# Fitting a minibinder to an ABM domain-containing protein

The binder covers the exposed side of a helix on its target, an ABM domain-containing protein, along with the loop that follows. This surface mixes charged side chains with small nonpolar patches. The binder, 88 residues long, meets it with its second and third helices.

Target sequence: MLHVPAYITAKPGMREAVLREFRANMPDVHAEEDCIEYVPVVDLPAFGPSQTELGPDTFVVVEKWASPEALRAHAVAPHMRAYSEGTADMIETRVIHVLSPL

Starting binder: GEEEFFRELERLYRLGLRELRVVARKDPEFYRELRGKLERAYRKTVRNAREALKYAESPAEREKYMAGYLRAFVRMAERYARRARARA

Predicted starting complex, target first:
Amino acid sequence: MLHVPAYITAKPGMREAVLREFRANMPDVHAEEDCIEYVPVVDLPAFGPSQTELGPDTFVVVEKWASPEALRAHAVAPHMRAYSEGTADMIETRVIHVLSPL
Amino acid sequence: GEEEFFRELERLYRLGLRELRVVARKDPEFYRELRGKLERAYRKTVRNAREALKYAESPAEREKYMAGYLRAFVRMAERYARRARARA
């Protein structure tokens, strides 16, 4: 099992437009056989000083994949290509970590 | 609407369960494996669809998400049915 936090920073004012495209793509990602979890998350409002905030332009995709092969297949899937092309002009940066549980 | 969508998902799930029976006699362990996968896929689809519908801001968005999750579940169920037939 792999854990993948993907930090997506949209251009100013564009996060919700990216999220709309992201949500439209989610059914196809969830239908990938070895996708265990794929969910967009944002800051919990007013949590308190222990929270390091992502900020208003960033969301994180919390992902779990059964294997490295599943994740590689996801990366080249046609629905991911379409999503990437449709959102490219709206995204500032992407920081993706591919992590093993201990 | 949403109630009809969830009823259709359940109908498709029950159909998928019936389609897996083709392999139940020949390979009951594989049949149980596929049945478990289909059940998890169904539960995952219901959960994810409910969450997505909370964010729909128009009737058009709601229909788009529901249509997407129906198609996604059909693909998953067909994948398992094909495996059952191939082993049968």
């Amino acid at each position: 099992m792999l854990h993948v936090p993907a930090y997506i920073t949209a251009k100013p004012g564009m996060r919700e437009a990216v999220l709309r495209e992201f949500r439209a793509n989610m059914p196809d990602v969830h239908a990938e056989e070895d996708c265990i979890e794929y969910v967009p998350v944002v800051d919990l409002p007013a949590f308190g000083p222990s929270q390091t905030e992502l900020g208003p332009d960033t969301f994180v995709v919390v992902e779990k994949w059964a294997s490295p092969e599943a994740l590689r297949a996801h990366a080249v899937a046609p629905h991911m290509r379409a999503y990437s092309e449709g959102t490219a002009d709206m995204i500032e940066t992407r920081v993706i970590h591919v992590l093993s549980p201990l | 609407g949403e109630e009809e969508f969830f009823r259709e998902l359940e109908r498709l799930y029950r159909l998928g369960l019936r389609e897996l029976r083709v392999v139940a006699r020949k390979d009951p362990e594989f049949y149980r494996e596929l049945r478990g996968k289909l059940e998890r896929a169904y539960r995952k689809t219901v959960r994810n669809a409910r969450e997505a519908l909370k964010y729909a801001e128009s009737p058009a968005e709601r229909e788009k998400y529901m249509a997407g999750y129906l198609r996604a579940f059909v693909r998953m169920a067909e994948r398992y049915a094909r495996r059952a037939r191939a082993r049968a």

All structures and outcomes here come from computation, not experiment. Each step edits the current lead, meaning the best design up to that point. Residues belong to the binder unless they are marked as the target's.

## The end of helix 2 and the adjoining loop

Step 1. How does A52L alter the way the binder recognises the target?

Result: Predicted recognition improves greatly. A52, on helix 2, makes no stable contact, whereas leucine reaches target R23, M26 and P27. It probably fills a nonpolar space that alanine is too short to occupy. K44 also gains a hydrogen bond to the backbone of target E32, while A72, M76 and R79 give up contacts with target P27 and A31. A52L is carried forward.

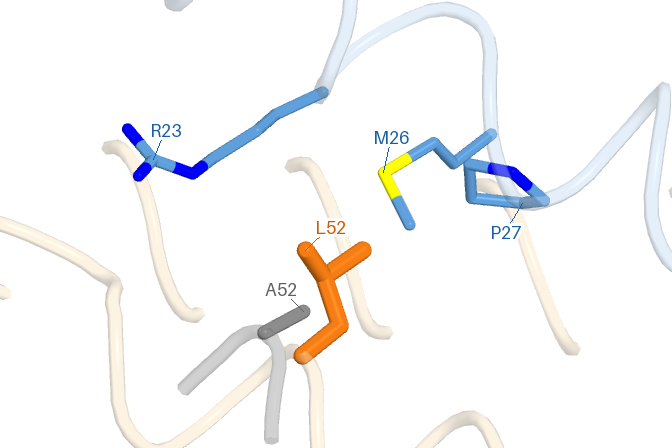
A52L beside target R23, M26 and P27, with the old side chain in gray, the new one in orange and target residues in blue. The close-ups each come from a single predicted structure, whose polar contacts are dashed; only those that persist from model to model count as bonds in the text.

Step 2. Does Y55L improve complementarity at the interface with the target?

Result: Yes, modelled binding improves. Both side chains rest against target R23 from helix 2, so the difference seems to lie around them. With leucine in place, E57 and E61 form salt bridges to that arginine and Y65 forms a hydrogen bond with it. The smaller residue may give these polar partners room to approach. Y55L joins the current lead.

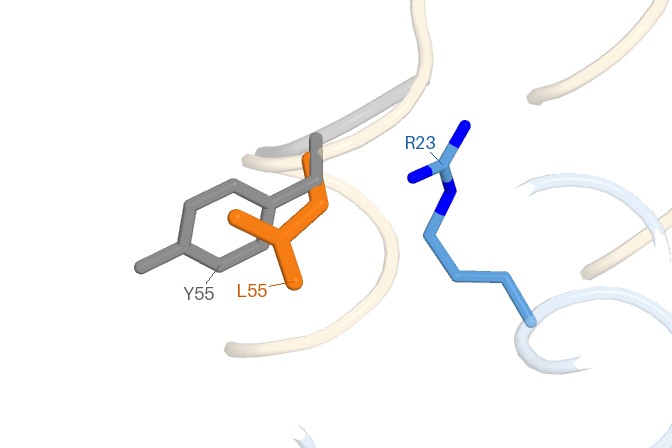
Y55L shown with target R23.

Step 3. Does E57Y confer improved recognition of the target?

Result: No, recognition is predicted to worsen. From the loop between helices 2 and 3, E57 forms salt bridges with target R20 and R23. Tyrosine finds no lasting contact, and the bridge from E61 to target R23 disappears too. Pairing with the arginines apparently outweighs the cost of sitting near the like charge of target E16. E57 stays.

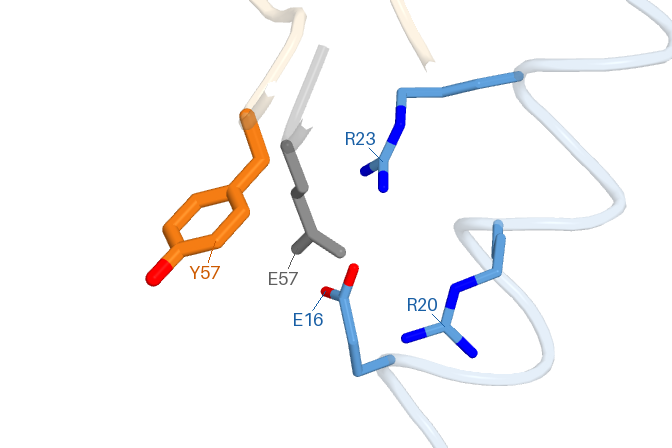
E57Y shown with target E16, R20 and R23.

## Across helices 2 and 3

Step 4. Do K44Y, L52S and G68F together reduce the binder's affinity for the target?

Result: Yes, predicted affinity falls sharply. The variant cannot be placed reliably on the target, so its contacts are unknown. The edits remove the lysine that bonds to the backbone of target H30, E32 and C35, swap the well-packed L52 for a small polar residue, and put a ring on helix 3 near target P27. Any of these could contribute, and none is kept.

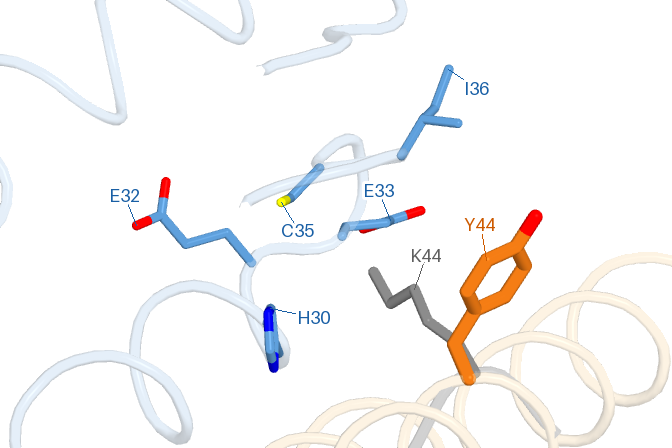
K44Y with target H30, E32, E33, C35 and I36, the variant overlaid on the earlier design's pose.

Step 5. How does R83Y alter the way the binder recognises the target?

Result: Computed recognition is essentially unchanged. Position 83 lies near the end of helix 3, and in this background neither arginine nor tyrosine holds a steady contact. There seems to be little to gain or lose, and the current lead keeps R83.

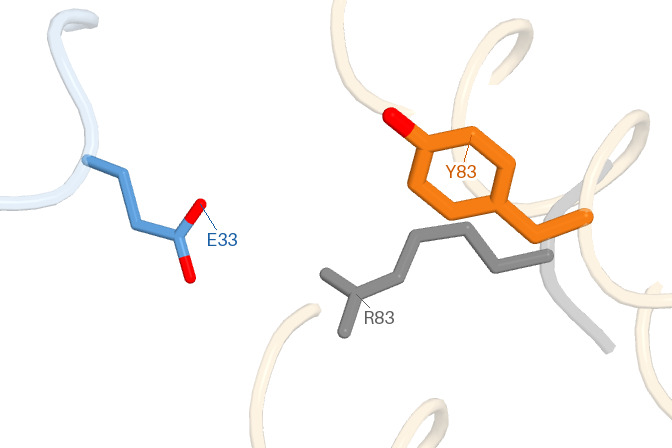
R83Y shown with target E33.

Step 6. Do K44L, A72G and R79K improve complementarity at the interface?

Result: Yes, binding is predicted to improve. On helix 2, L44 trades lysine's hydrogen bonds to the target backbone for nonpolar contact with target I36. On helix 3, K79 lies against target E33 and forms a salt bridge with it, where arginine only grazes target A31. Position 72 makes little contact either way.

Nearby, R40 gains a salt bridge to target D34 and contact with target I36, M76 returns to target A31, and E57 is no longer close to target E16. The benefit cannot be assigned to a single edit, and all three are carried forward.

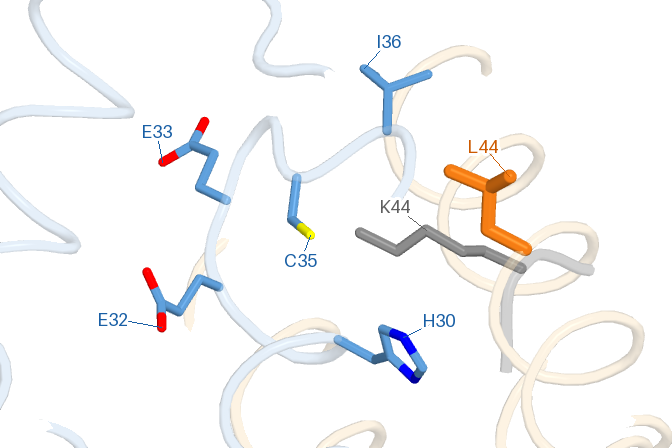
K44L shown with target H30, E32, E33, C35 and I36.

Step 7. Does E57Y confer improved recognition when made in this updated lead?

Result: No, modelled recognition worsens again. This time tyrosine does lean on target R20, but the salt bridges to target R20 and R23 are gone, as is the hydrogen bond from Y65 to target R23. A neutral ring seems a poor substitute for a negative charge here. The edit is dropped.

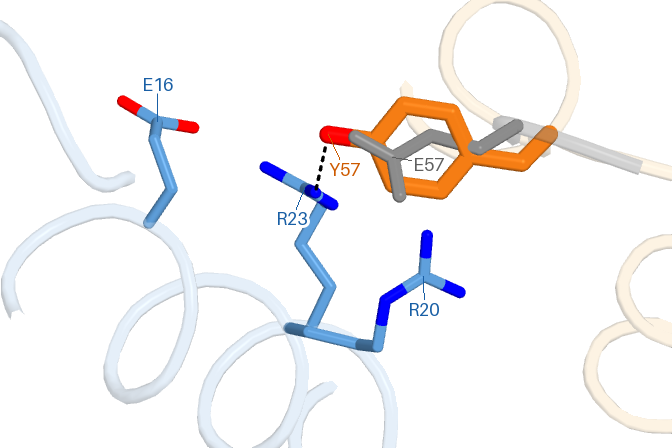
E57Y beside target E16, R20 and R23.

Step 8. Do L44F, L52Y and K79N reduce the binder's affinity for the target?

Result: Yes, expected affinity drops steeply. F44 touches target H30 and C35 as well as I36. Y52 keeps target M26 but leaves target R23 and P27 for H30 and V39. N79 loses the salt bridge to target E33, and R40 lets go of target D34 and I36. The new aromatic contacts evidently do not compensate, though this step alone cannot apportion the loss. The current lead stands.

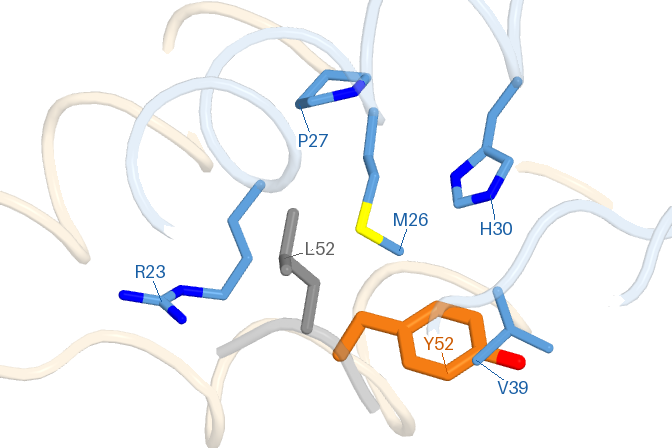
L52Y shown with target R23, M26, P27, H30 and V39.

## Around the target's helix and loop

Step 9. How does M76R alter the way the binder recognises the target?

Result: Predicted recognition stays about level. M76, on helix 3, rests on target A31, while arginine forms hydrogen bonds to the backbone of target A31 and E32. Y80 gains a hydrogen bond to target E33, but R40 loses its contacts and R83 loses the salt bridge it now makes with target E33. Gains and losses may cancel, and M76 remains.

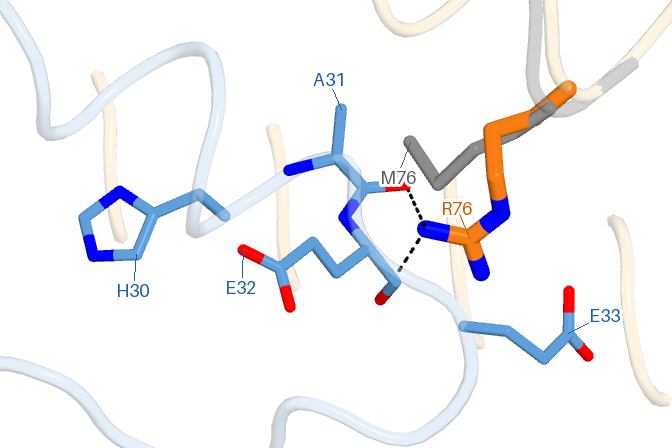
M76R shown with target H30, A31, E32 and E33.

Step 10. Does G68V improve complementarity at the interface with the target?

Result: No, computed binding worsens. Glycine only brushes target P27, whereas valine presses against target P27 and D28. Y65 picks up contact with target P27 but loses its hydrogen bond to target R23. Helix 3 may pass too close to the target here to take a branched side chain without disturbing its neighbours. G68 is retained.

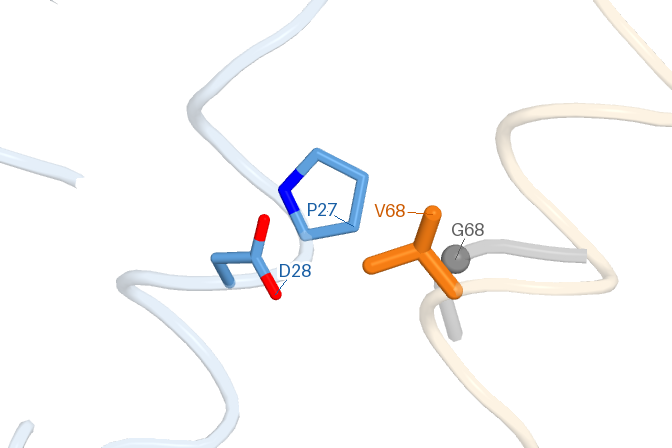
G68V shown with target P27 and D28.

Step 11. Does L52Y alone confer improved recognition of the target?

Result: No, predicted recognition is far poorer. As in step 8, tyrosine contacts target M26, H30 and V39 and abandons target R23 and P27. It adds a hydrogen bond to target E37, which also pairs with R47, and L55 reaches target M26. However, R40 and L44 both leave target I36, and R40 loses target D34. The ring is probably too large for the space leucine fills, and it could explain much of step 8. L52 stays.

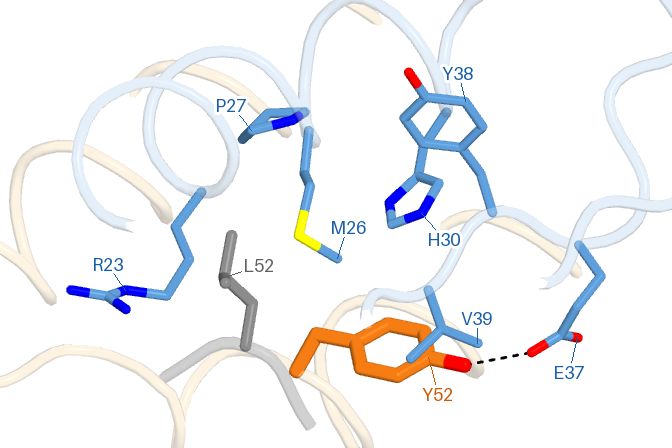
L52Y among target R23, M26, P27, H30, E37 and V39.

Step 12. Does M76N reduce the binder's affinity for the target?

Result: No, modelled affinity seems steady. Asparagine replaces methionine's packing against target A31 with a hydrogen bond to that residue's backbone, while R40 and L44 lose touch with target I36. Taken with M76R, this suggests that either a polar or a nonpolar contact serves here. The edit is not adopted.

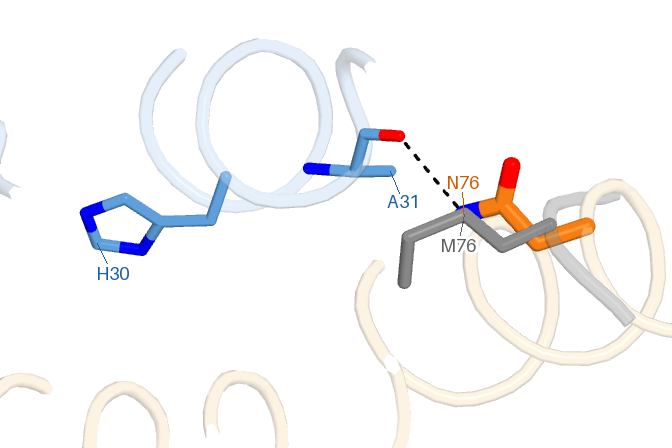
M76N shown with target H30 and A31.

Step 13. How does Y80F alter the way the binder recognises the target?

Result: Recognition is predicted to stay much the same. Either ring on helix 3 lies against target E33, so the tyrosine hydroxyl appears dispensable. A new salt bridge from K37 to target D34 brings no clear benefit, and the current lead keeps Y80.

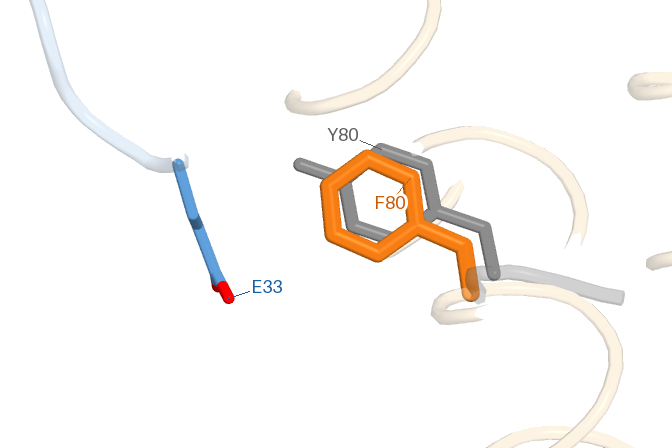
Y80F shown with target E33.

Step 14. Does Y65E improve complementarity at the interface with the target?

Result: No, predicted binding worsens greatly. Y65, on helix 3, both lies against target R23 and forms a hydrogen bond with it. Glutamate merely skims target P27, despite a charge that could suit arginine. L55 also loses target R23, and E57 loses its bridge to target R20. Tyrosine's reach and flat surface probably help organise this cluster, and Y65 is kept.

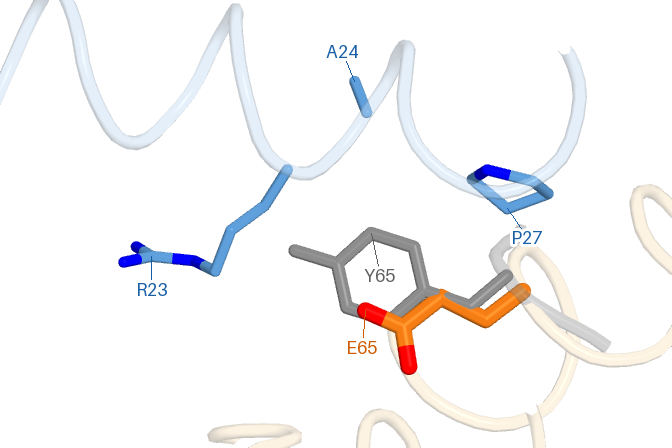
Y65E shown with target R23, A24 and P27.

## The acidic rim and the centre of the interface

Step 15. Do R40V, L52F and L55I confer improved recognition of the target?

Result: No, computed recognition is much worse. All three edits lie on helix 2. V40 loses arginine's contacts with target D34 and I36, F52 retains only target M26, and I55 scarcely reaches target R23. The residues at 52 and 55 are still hydrophobic, which suggests that shape matters, although the effects are not separated here. The set is discarded.

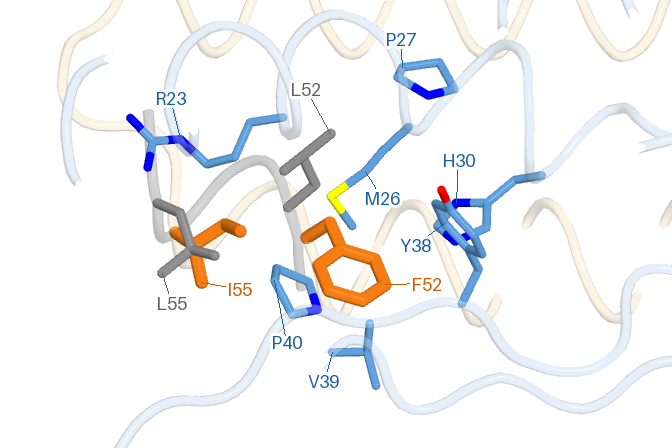
L52F and L55I with target residues including R23, M26, P27 and H30.

Step 16. Does K79N alone reduce the binder's affinity for the target?

Result: No, expected affinity holds steady. The shorter, neutral asparagine gives up the salt bridge to target E33 and hardly touches it, and R75 loses its bridge to target D28. These pairs may be worth little because water competes for exposed charges. K79N is thus unlikely to explain step 8 by itself. K79 remains.

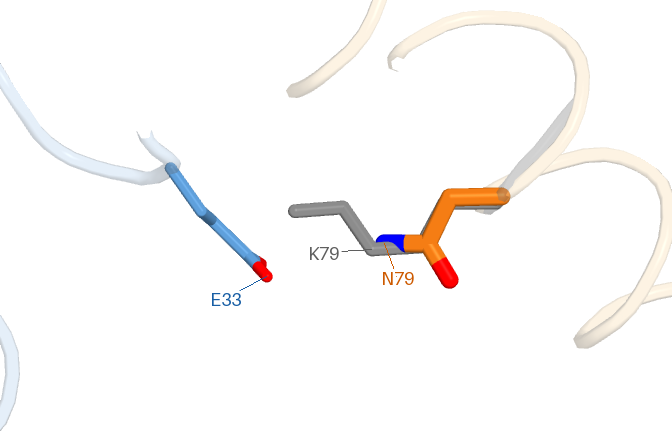
K79N shown with target E33.

Step 17. How does R40V alone alter the way the binder recognises the target?

Result: Modelled recognition is about the same. Valine keeps neither the salt bridge to target D34 nor the packing against target I36, so both seem expendable. The loss in step 15 therefore more likely comes from L52F, L55I or the combination. The current lead keeps R40.

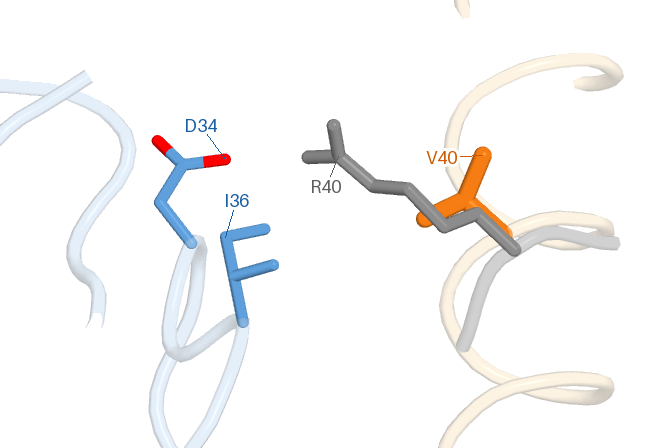
R40V shown with target D34 and I36.

Step 18. Does Y69N improve complementarity at the interface with the target?

Result: No, binding is predicted to be far weaker. From helix 3, Y69 covers target P27 and H30 and forms a hydrogen bond with the histidine. Asparagine makes only glancing contact with target P27, and the binder shifts. N48, E51 and L55 find new contacts at target R23 or R20, while R40 and L44 lose theirs. The tyrosine appears to hold the binder in position, and it stays.

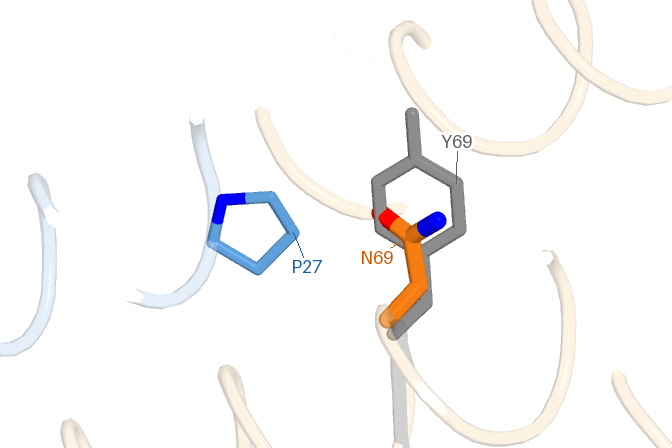
Y69N with target P27, the old binder overlaid on the new pose.

Step 19. Do R40P, N48D and R83Q confer improved recognition of the target?

Result: No, predicted recognition deteriorates severely. No dependable bound arrangement emerges, so contacts cannot explain the loss. Proline may disrupt helix 2, aspartate puts a charge where N48 meets target H30, and glutamine cannot keep R83's salt bridge to target E33. Since R40V is tolerated, the loss of that arginine alone is an unlikely cause. None of these edits is kept.

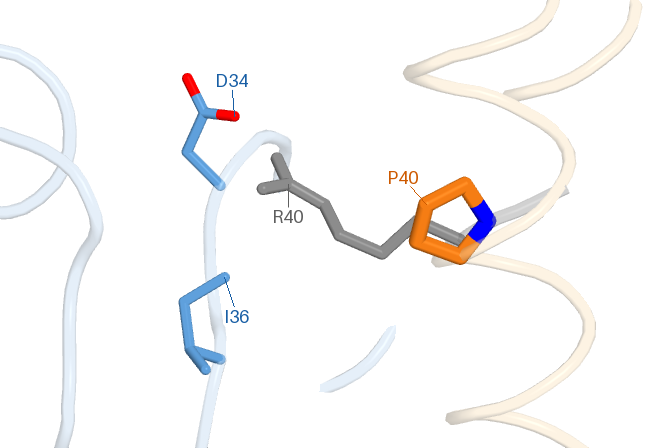
R40P with target D34 and I36, the variant overlaid on the earlier design's pose.

## The interface as a whole

The best design overall is the one from step 6, carrying K44L, A52L, Y55L, A72G and R79K. It is predicted to bind far better than the start, with a confidently modelled interface.

Final binder: GEEEFFRELERLYRLGLRELRVVARKDPEFYRELRGKLERAYRLTVRNARELLKLAESPAEREKYMAGYLRGFVRMAEKYARRARARA

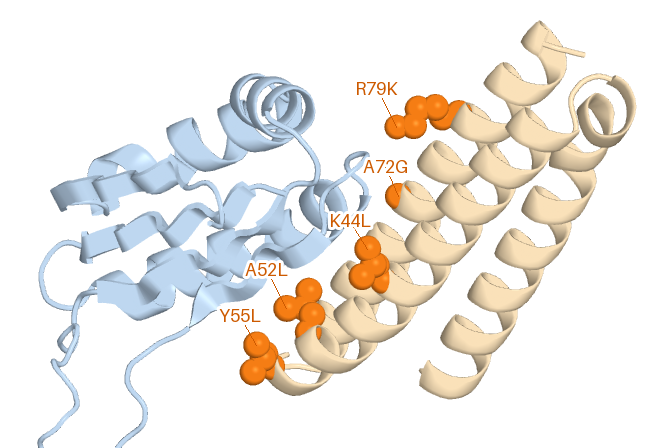
The final complex, with the target in pale blue, the binder in pale orange and the side chains that differ from the start as orange spheres.

What does this target want from a binder?

The predictions favor a closely fitted centre, with leucine at 52 against target R23, M26 and P27, and tyrosine at 69 on target P27 and H30. Around target R20 and R23, they favor leucine over tyrosine at 55, a negative charge at 57, and a tyrosine at 65 that offers both packing and a hydrogen bond. L44, which meets target I36, is favored as part of a set with G72 and K79.

Toward target A31, E33 and D34, the predictions are more permissive: the single edits at 40, 76, 79, 80 and 83 change little, even when salt bridges are lost. They weigh against an aromatic ring at 52, tyrosine at 57, added bulk at 68, and shorter polar residues at 65 or 69. Overall, they favor side chains sized to fit the target's helix over larger ones that add contacts while displacing their neighbours.